The starting design is a 115-residue nanobody modelled against a helical surface of an ArsR family transcriptional regulator from the Terrabacteria group.

Target sequence: MDTTTFSALAEPNRLQIVELLMGGPLSVGDIAEQLSLKQPQASKHLRVLLEAGLVEVQAEANRRHYGLRMEPLREMDEWLDSYRRIWNERYDNLDRYLAFLQSDPKDNH

Starting design: QLQLVESGGGLVQAGGSMRLSCAASRNIELYTMGWHRQAPGKQRELVAKIYGDDTDYADSVKGRFTISRDNTKNTVYLQMNSLKVEDTAVYYCAASFRLLLSEYWGQGTQVTVSS

Modelled complex:
């Protein structure tokens, strides 16, 4: 897992681009149109995603298409899932301890 | 935007079977796909969900309903067997992108189980 991947996704437009590309490769013009971005904005975001290894470029006759690389996204999902399991275990342990002390019903912190 | 379209609902007699389908407009890998239902006057409840090979079911449907998916067709299925009158509801397909907080819902399909 790479902190560069998280930095690249810590921006709303880039998150939307990633999800949009789940539907297949798109040109910068298509991405800009579908997300209501100006083309220079979309191009800047795609450059960040490309440098982070989250997208790949396919050359076409007169324009670039950007496709999503699934492997880093699967790795990120697996990493988040492992933390989800750790937090669930800690929550269950704390809940049992607080129930032993007759504490108030727990909520999610 | 991910679009979800349910089909396969209708009228069925108690004890019967029915299969619901949910067609997605794009690749559903990395989405948790699910079926929810809402009976008249009740809150929407989770029926079943699937991510990869992991499935989960509401207690009220375990052993009777099976969720499955075909990633090559971007489609999720709910096989419903041994239907009961209490299964009568509008069934909604739902998708949640695991890496983001995005949620998507279909329009729903009515399932009516008559005694």
């Amino acid at each position: 897992m790479d902190t560069t991947t998280f930095s690249a996704l810590a921006e709303p437009n880039r998150l939307q681009i990633v999800e949009l590309l789940m539907g297949g490769p798109l040109s910068v013009g298509d991405i800009a149109e579908q997300l209501s971005l100006k083309q220079p904005q979309a191009s800047k975001h795609l450059r960040v995603l490309l440098e982070a290894g989250l997208v790949e470029v396919q050359a076409e006759a007169n324009r670039r298409h950007y496709g999503l690389r699934m492997e880093p996204l699967r790795e990120m999902d697996e990493w988040l899932d492992s933390y989800r399991r750790i937090w669930n275990e800690r929550y269950d342990n704390l809940d049992r301890y607080l129930a032993f002390l007759q504490s108030d019903p727990k909520d999610n912190h | 935007q991910l679009q979800l379209v349910e089909s396969g609902g209708g009228l069925v007699q108690a004890g019967g079977s029915m299969r619901l389908s949910c067609a997605a407009s794009r690749n559903i890998e990395l989405y948790t796909m699910g079926w929810h239902r809402q009976a008249p006057g009740k809150q929407r409840e989770l029926v079943a969900k699937i991510y990869g090979d992991d499935t989960d079911y509401a207690d009220s449907v375990k052993g009777r309903f099976t969720i499955s998916r075909d990633n090559t067709k971007n489609t999720v299925y709910l096989q419903m067997n041994s239907l009961k009158v209490e299964d009568t509801a509008v069934y909604y397909c739902a998708a949640s992108f695991r890496l983001l907080l995005s949620e998507y819902w279909g329009q729903g399909t009515q399932v009516t189980v008559s005694s």

Numbering runs sequentially along each chain, without an antibody scheme. The binder's CDR1 lies against target E19, M22, G23, M70, L73 and R74, while Y51 in CDR2 hydrogen-bonds to target D77. CDR3 spans from target L15 and E19 to the hydrophobic L73 and M76 and the acidic D77 and D81. All structures and outcomes here are computed, and none has been confirmed by experiment. Each round mutates the current lead, the best design so far.

## Round 1: E29I

Q: What is the predicted verdict on E29I: tighter, looser or the same binding?

A: Looser. In CDR1, E29 rests against target M70 and forms a salt bridge with target R74. Isoleucine cannot pair with that positive charge, which may explain the loss, although the variant has no reliable pose to inspect. The starting design remains the lead.

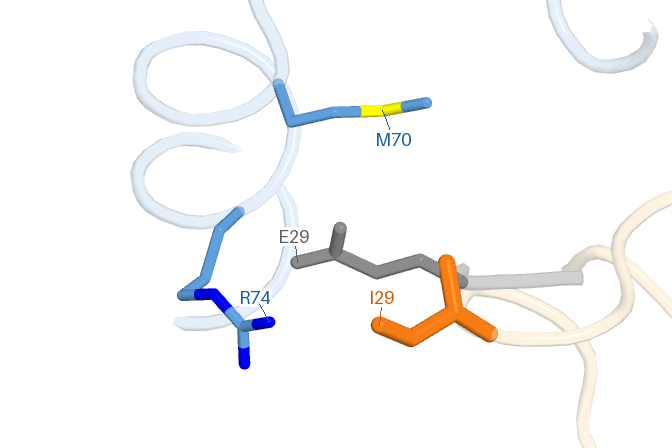
E29I beside target M70 and R74, with the old side chain in gray, the new one in orange and target residues in blue. Dashes in these pictures mark polar contacts in a single prediction; the description keeps to bonds found in a majority of the models.

## Round 2: R26W

Q: Is R26W predicted to bind better than, worse than or the same as the current lead?

A: Far better, and it becomes the lead. In CDR1, R26 hydrogen-bonds to the backbone of target E19 and touches target M22 and G23. Tryptophan keeps only the M22 contact, plausibly a good match of broad ring and flexible hydrophobic side chain.

The pose also shifts. Binder F97 gains target L73 and D77, and binder R98 reaches target L80. Meanwhile, binder N27 and E29 ease off target M22 and M70 respectively, and binder Y31 loses its hydrogen bond to target E19. The benefit may owe as much to this reseating as to the ring itself.

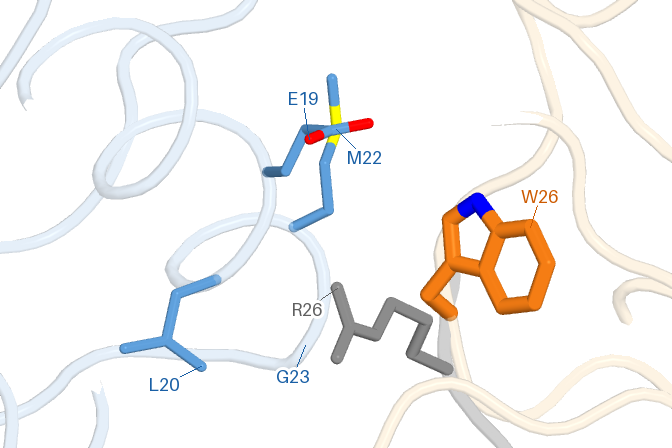
R26W with target E19, L20, M22 and G23.

## Round 3: N27W

Q: Does N27W leave the predicted affinity intact?

A: No, it drops, and N27 stays. This CDR1 asparagine only grazes target M22 and M70. Tryptophan merely brushes M22 and the pose shifts, so the added bulk seems to disturb the fit without providing useful packing.

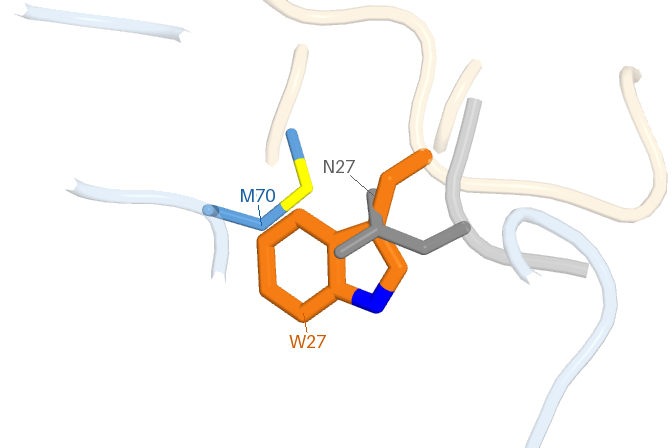
N27W with target M70.

## Round 4: L99F

Q: Would skipping L99F mean missing a better predicted binder?

A: No, modelled binding declines, and the lead is unchanged. In CDR3, L99 sits against target M76 and L80. Phenylalanine keeps both and adds target D77, which binder L30 now touches too. However, binder F97 leaves D77, and binder R98 loses its salt bridge with target D81. The ring may be accommodated at its neighbours' expense.

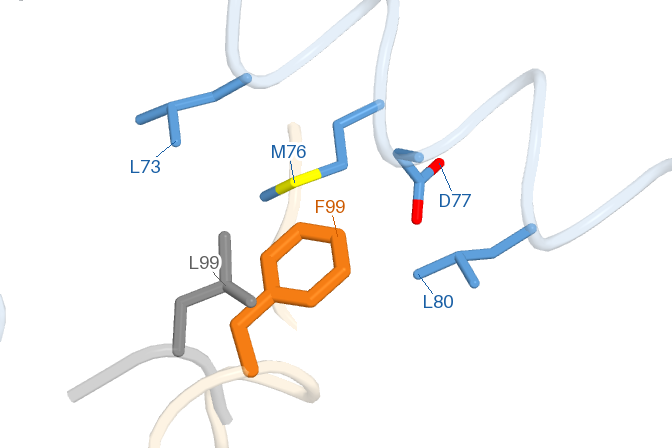
L99F with target L73, M76, D77 and L80.

## Round 5: L30G

Q: If the current lead acquires L30G, which way is binding expected to move?

A: Sharply downward, so L30 stays. This CDR1 leucine nestles against target M70, L73 and R74, and with glycine the binder cannot be placed reliably. Losing the hydrophobic side chain and loosening the backbone could both contribute.

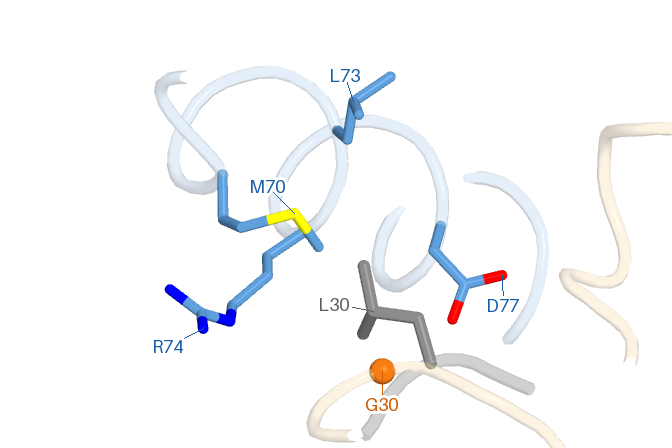
L30G with target M70, L73, R74 and D77.

## Round 6: L30E

Q: True or false: L30E strengthens predicted binding.

A: False; it becomes far weaker, and the mutation is discarded. No dependable pose emerges. Glutamate could in principle pair with target R74, but burying a charge where leucine meets target M70 and L73 is probably too costly.

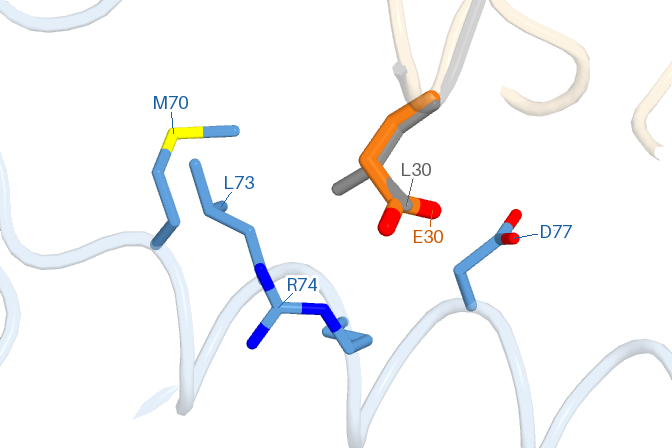
L30E laid onto the earlier design's pose, with target M70, L73, R74 and D77.

## Round 7: R98Y and L100Y

Q: What is the verdict on R98Y with L100Y: tighter, looser or the same?

A: Far looser by prediction, and neither is kept. In CDR3, R98 forms salt bridges with target D77 and D81, hydrogen-bonds to the D77 backbone and touches target L80. Binder L100 lies against target V18 and E19. Tyrosine cannot replace the charge pairing, but with two mutations and no trustworthy pose, the blame cannot be divided.

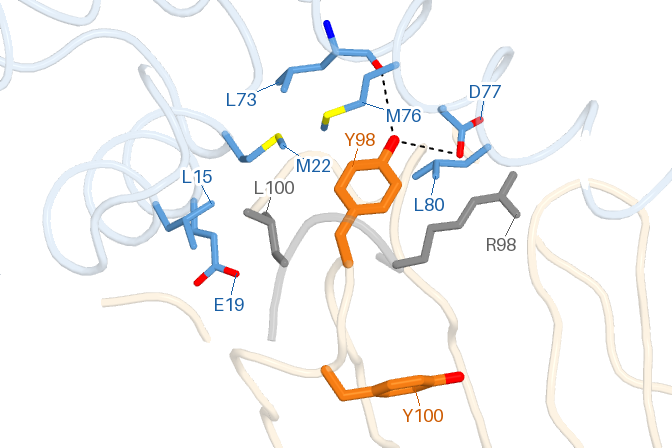
R98Y and L100Y with target L15, E19, M22, L73, M76, D77 and L80.

## Round 8: E29Y

Q: Is E29Y better, worse or the same for predicted binding?

A: Far worse, so E29 stays. Its salt bridge with target R74 gives way to a tyrosine that hardly reaches the arginine. Together with E29I, this suggests that the position needs negative charge more than bulk.

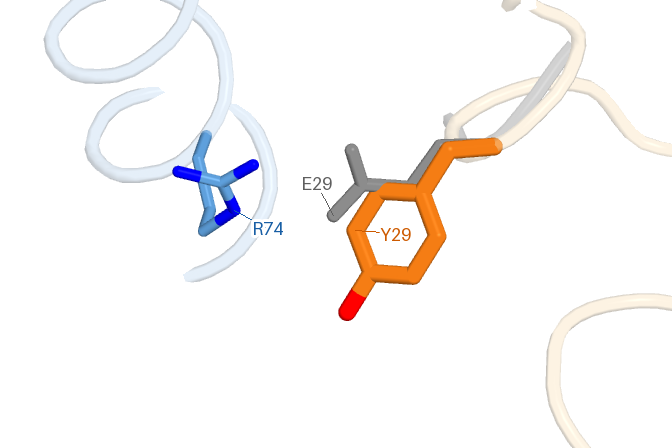
E29Y with target R74.

## Round 9: W26R and E29L

Q: Do W26R and E29L together leave affinity intact?

A: No, predicted affinity falls steeply, and the lead stands. The pair removes both the ring on target M22 and the charge facing target R74, leaving the pose uncertain. Earlier rounds suggest that each loss could hurt.

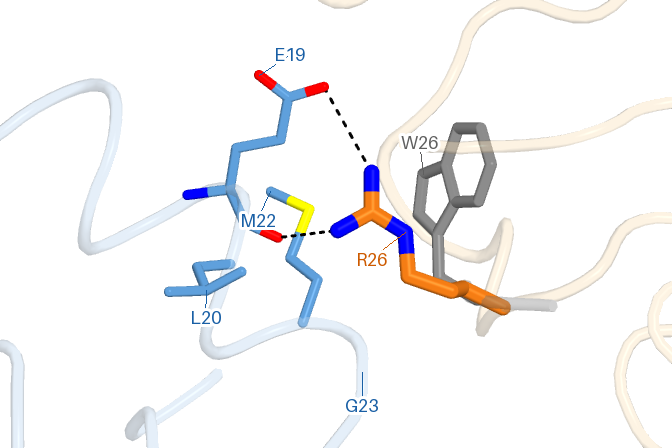
W26R with target E19, L20, M22 and G23.

## Round 10: L30N and L100W

Q: Would passing over L30N with L100W mean missing a better binder?

A: No, computed binding declines greatly, and both are dropped. Polar asparagine replaces the leucine on target M70, L73 and R74, while bulky tryptophan replaces the one on target V18 and E19. Either could spoil the fit, and there is no reliable pose to consult.

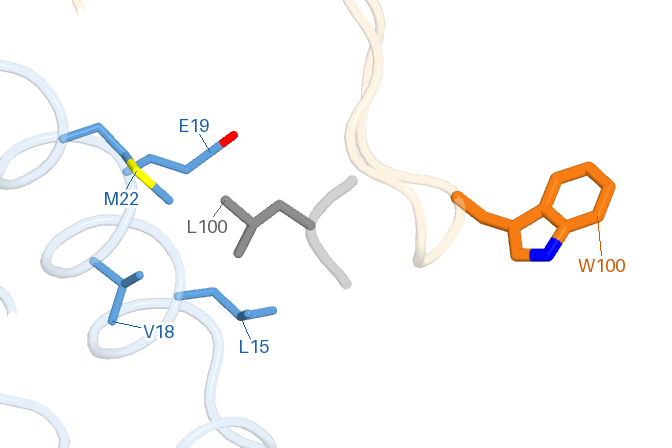
L100W laid onto the earlier design's pose, with target L15, V18, E19 and M22.

## Round 11: L30G and S102R

Q: If the current lead takes on L30G and S102R, where does predicted binding go?

A: Far downward, and neither is retained. In CDR3, S102 hydrogen-bonds to target E19. Arginine might complement that acid, but the variant finds no convincing pose. Since L30G is very damaging alone, this says little about S102R except that it provides no rescue.

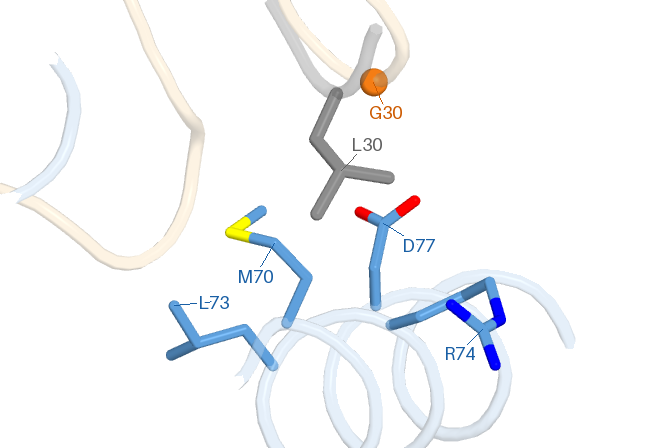
L30G with target M70, L73, R74 and D77.

## Round 12: L99V and Y104H

Q: True or false: L99V with Y104H strengthens predicted binding.

A: True, by a large margin, and both join W26 in the lead. The shorter V99 keeps target M76 and trades target L80 for D77. At the end of CDR3, H104 preserves tyrosine's hydrogen bond to target E19 and also presses against that residue.

Elsewhere, binder framework residue L2 meets E19, binder Y31 regains its hydrogen bond to it, and binder N27 forms a backbone-to-backbone hydrogen bond with target M22. A smaller side chain may let the binder settle closer, though this round alone cannot say which mutation matters.

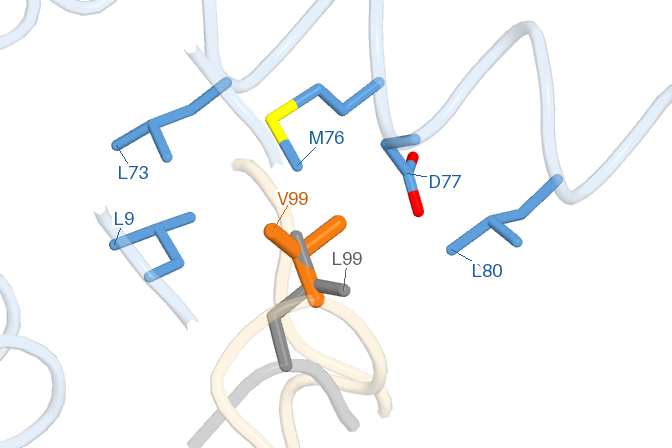
L99V with target L9, L73, M76, D77 and L80.

## Round 13: V99L and L100F

Q: Is V99L with L100F better than, worse than or the same as the current lead?

A: Worse in predicted binding, so the lead holds. Binder L99 returns from target D77 to L80. In the lead, L100 touches target L9, L15, V18 and E19, whereas phenylalanine misses L9. Although binder E29 gains packing against target R74, binder F97 loses target M22 and L73, and binder H104 no longer presses on E19. The pair appears to loosen CDR3's fit.

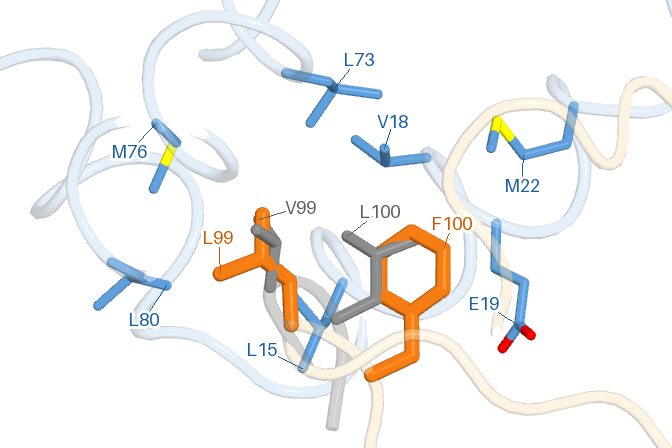
V99L and L100F with target L15, V18, E19, M22, L73, M76 and L80.

## Round 14: L30G and S102L

Q: Does affinity stay intact with L30G and S102L?

A: No, it is predicted to drop heavily, and both are set aside. Glycine removes the side chain that meets target M70, L73 and R74, and leucine's side chain cannot make serine's hydrogen bond to target E19. The pose is unresolved, and L30G alone could account for the result.

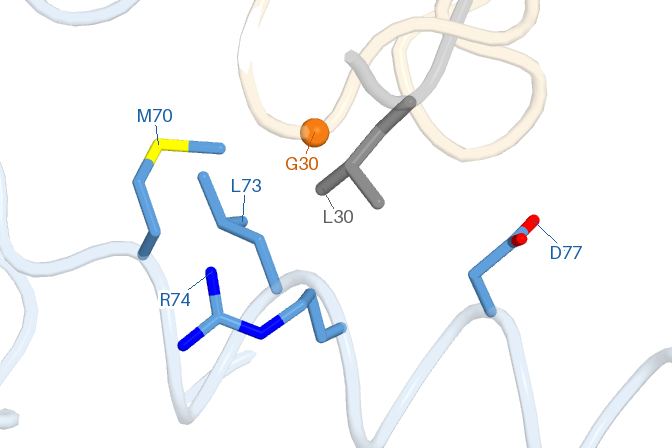
L30G with target M70, L73, R74 and D77.

## Round 15: L30H

Q: Would leaving out L30H mean missing a better binder?

A: No, modelled binding is much weaker, and leucine stays. Histidine still touches target M70 and R74 but misses L73. The binder also loses N27's backbone bond to target M22, E29's salt bridge with target R74 and L100's contact with target L15. A flat, polar ring seems a poor substitute for a branched hydrocarbon here.

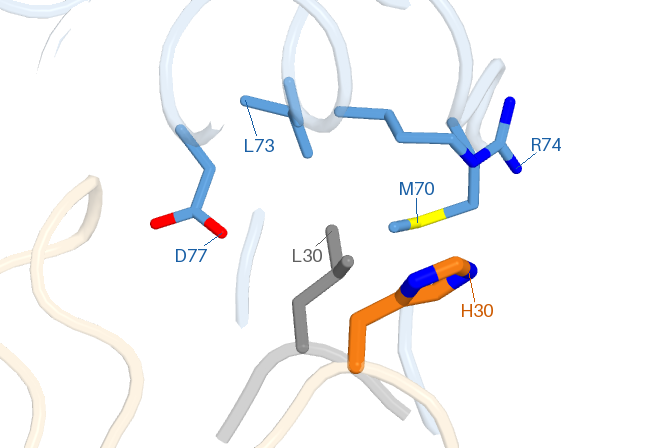
L30H with target M70, L73, R74 and D77.

## Round 16: W26L and L30W

Q: With W26L and L30W added to the current lead, which way is binding expected to move?

A: Steeply downward, so neither is adopted. Binder L26 touches target G23 instead of M22. Binder W30 picks up M22 and keeps target M70 and R74, but loses L73. The binder's N27 backbone bond, E29 salt bridge and L2 contact with target E19 also disappear. Tryptophan may be too large for position 30, though W26L could share the blame.

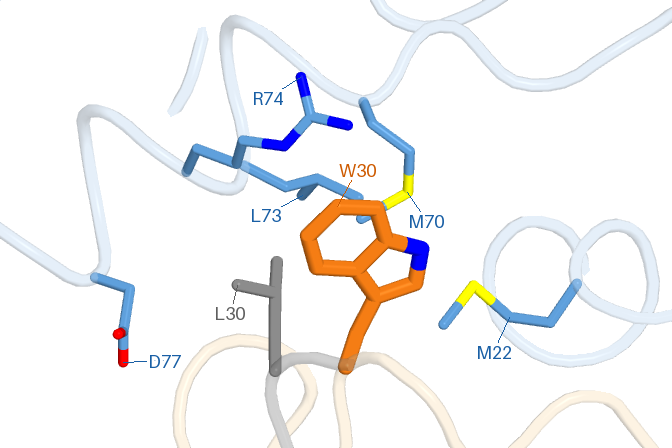
L30W with target M22, M70, L73, R74 and D77.

## Round 17: N27M and R98H

Q: True or false: N27M with R98H strengthens predicted binding.

A: False; it weakens, and the lead is unchanged. Binder M27 keeps the backbone bond and adds packing against target M22 and M70. Binder H98 still touches target L80 and hydrogen-bonds to target D77 and R84, avoiding arginine's like-charge encounter with R84. Binder Y51 also gains target D81.

However, the salt bridges to D77 and D81 are gone, and binder F97 leaves target L73. Those losses may outweigh the gains, but neither mutation is tested alone.

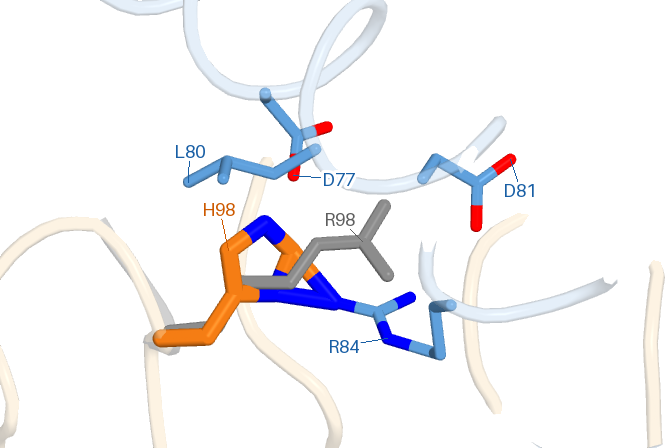
R98H with target D77, L80, D81 and R84.

## Round 18: V99L

Q: What is the predicted verdict on V99L: tighter, looser or the same binding?

A: About the same, so V99 stays. Leucine keeps target M76 and D77 and adds L80. The pose shifts, with binder F97 losing target L73 and D77 and binder R98 losing its packing against target D81, so the changes may cancel out. Because the two residues perform alike, Y104H is the likely source of the gain in round 12, and L100F the likely source of the loss in round 13.

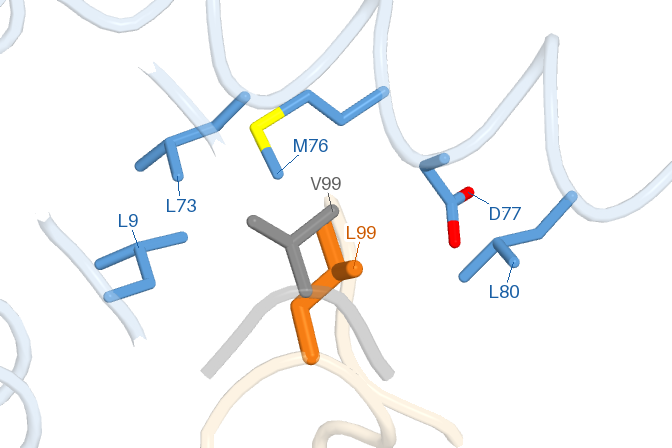
V99L with target L9, L73, M76, D77 and L80.

## What the predictions favor

The best design comes from round 12. It carries R26W, L99V and Y104H, has a confidently modelled interface, and is predicted to bind far better than the start.

Final design: QLQLVESGGGLVQAGGSMRLSCAASWNIELYTMGWHRQAPGKQRELVAKIYGDDTDYADSVKGRFTISRDNTKNTVYLQMNSLKVEDTAVYYCAASFRVLLSEHWGQGTQVTVSS

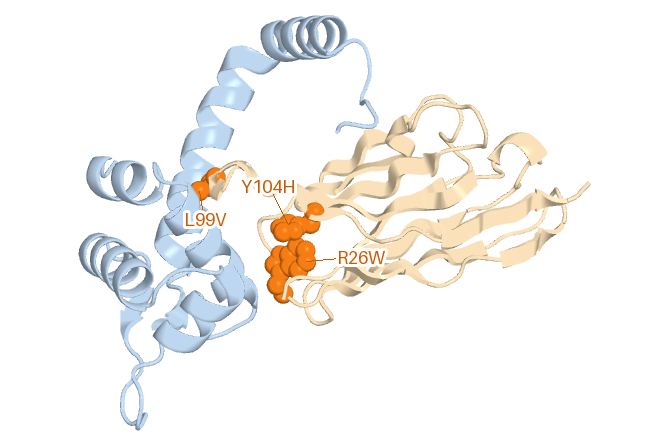
The whole final complex, with the target in pale blue, the binder in pale orange and the side chains changed by R26W, L99V and Y104H as orange spheres.

The predictions favor well-fitted hydrophobic side chains flanked by complementary charges. In the binder's CDR1, that means tryptophan at 26 against target M22, an acid at 29 facing target R74, and leucine at 30 against target M70 and L73. In CDR3, it means valine or leucine at 99 against target M76, and leucine at 100 against target L9, L15 and V18. Arginine at 98 appears to suit target D77 and D81, though that evidence comes only from paired mutations. Target E19 takes hydrogen bonds from binder Y31, S102 and H104, with histidine apparently preferable to tyrosine at 104.

The predictions disfavor glycine, polar or charged residues at binder position 30, removal of the charge at 29, and bulky aromatic rings at 27, 99 or 100. An extra local contact generally brings no predicted benefit when a salt bridge to target R74, D77 or D81 is lost along the way.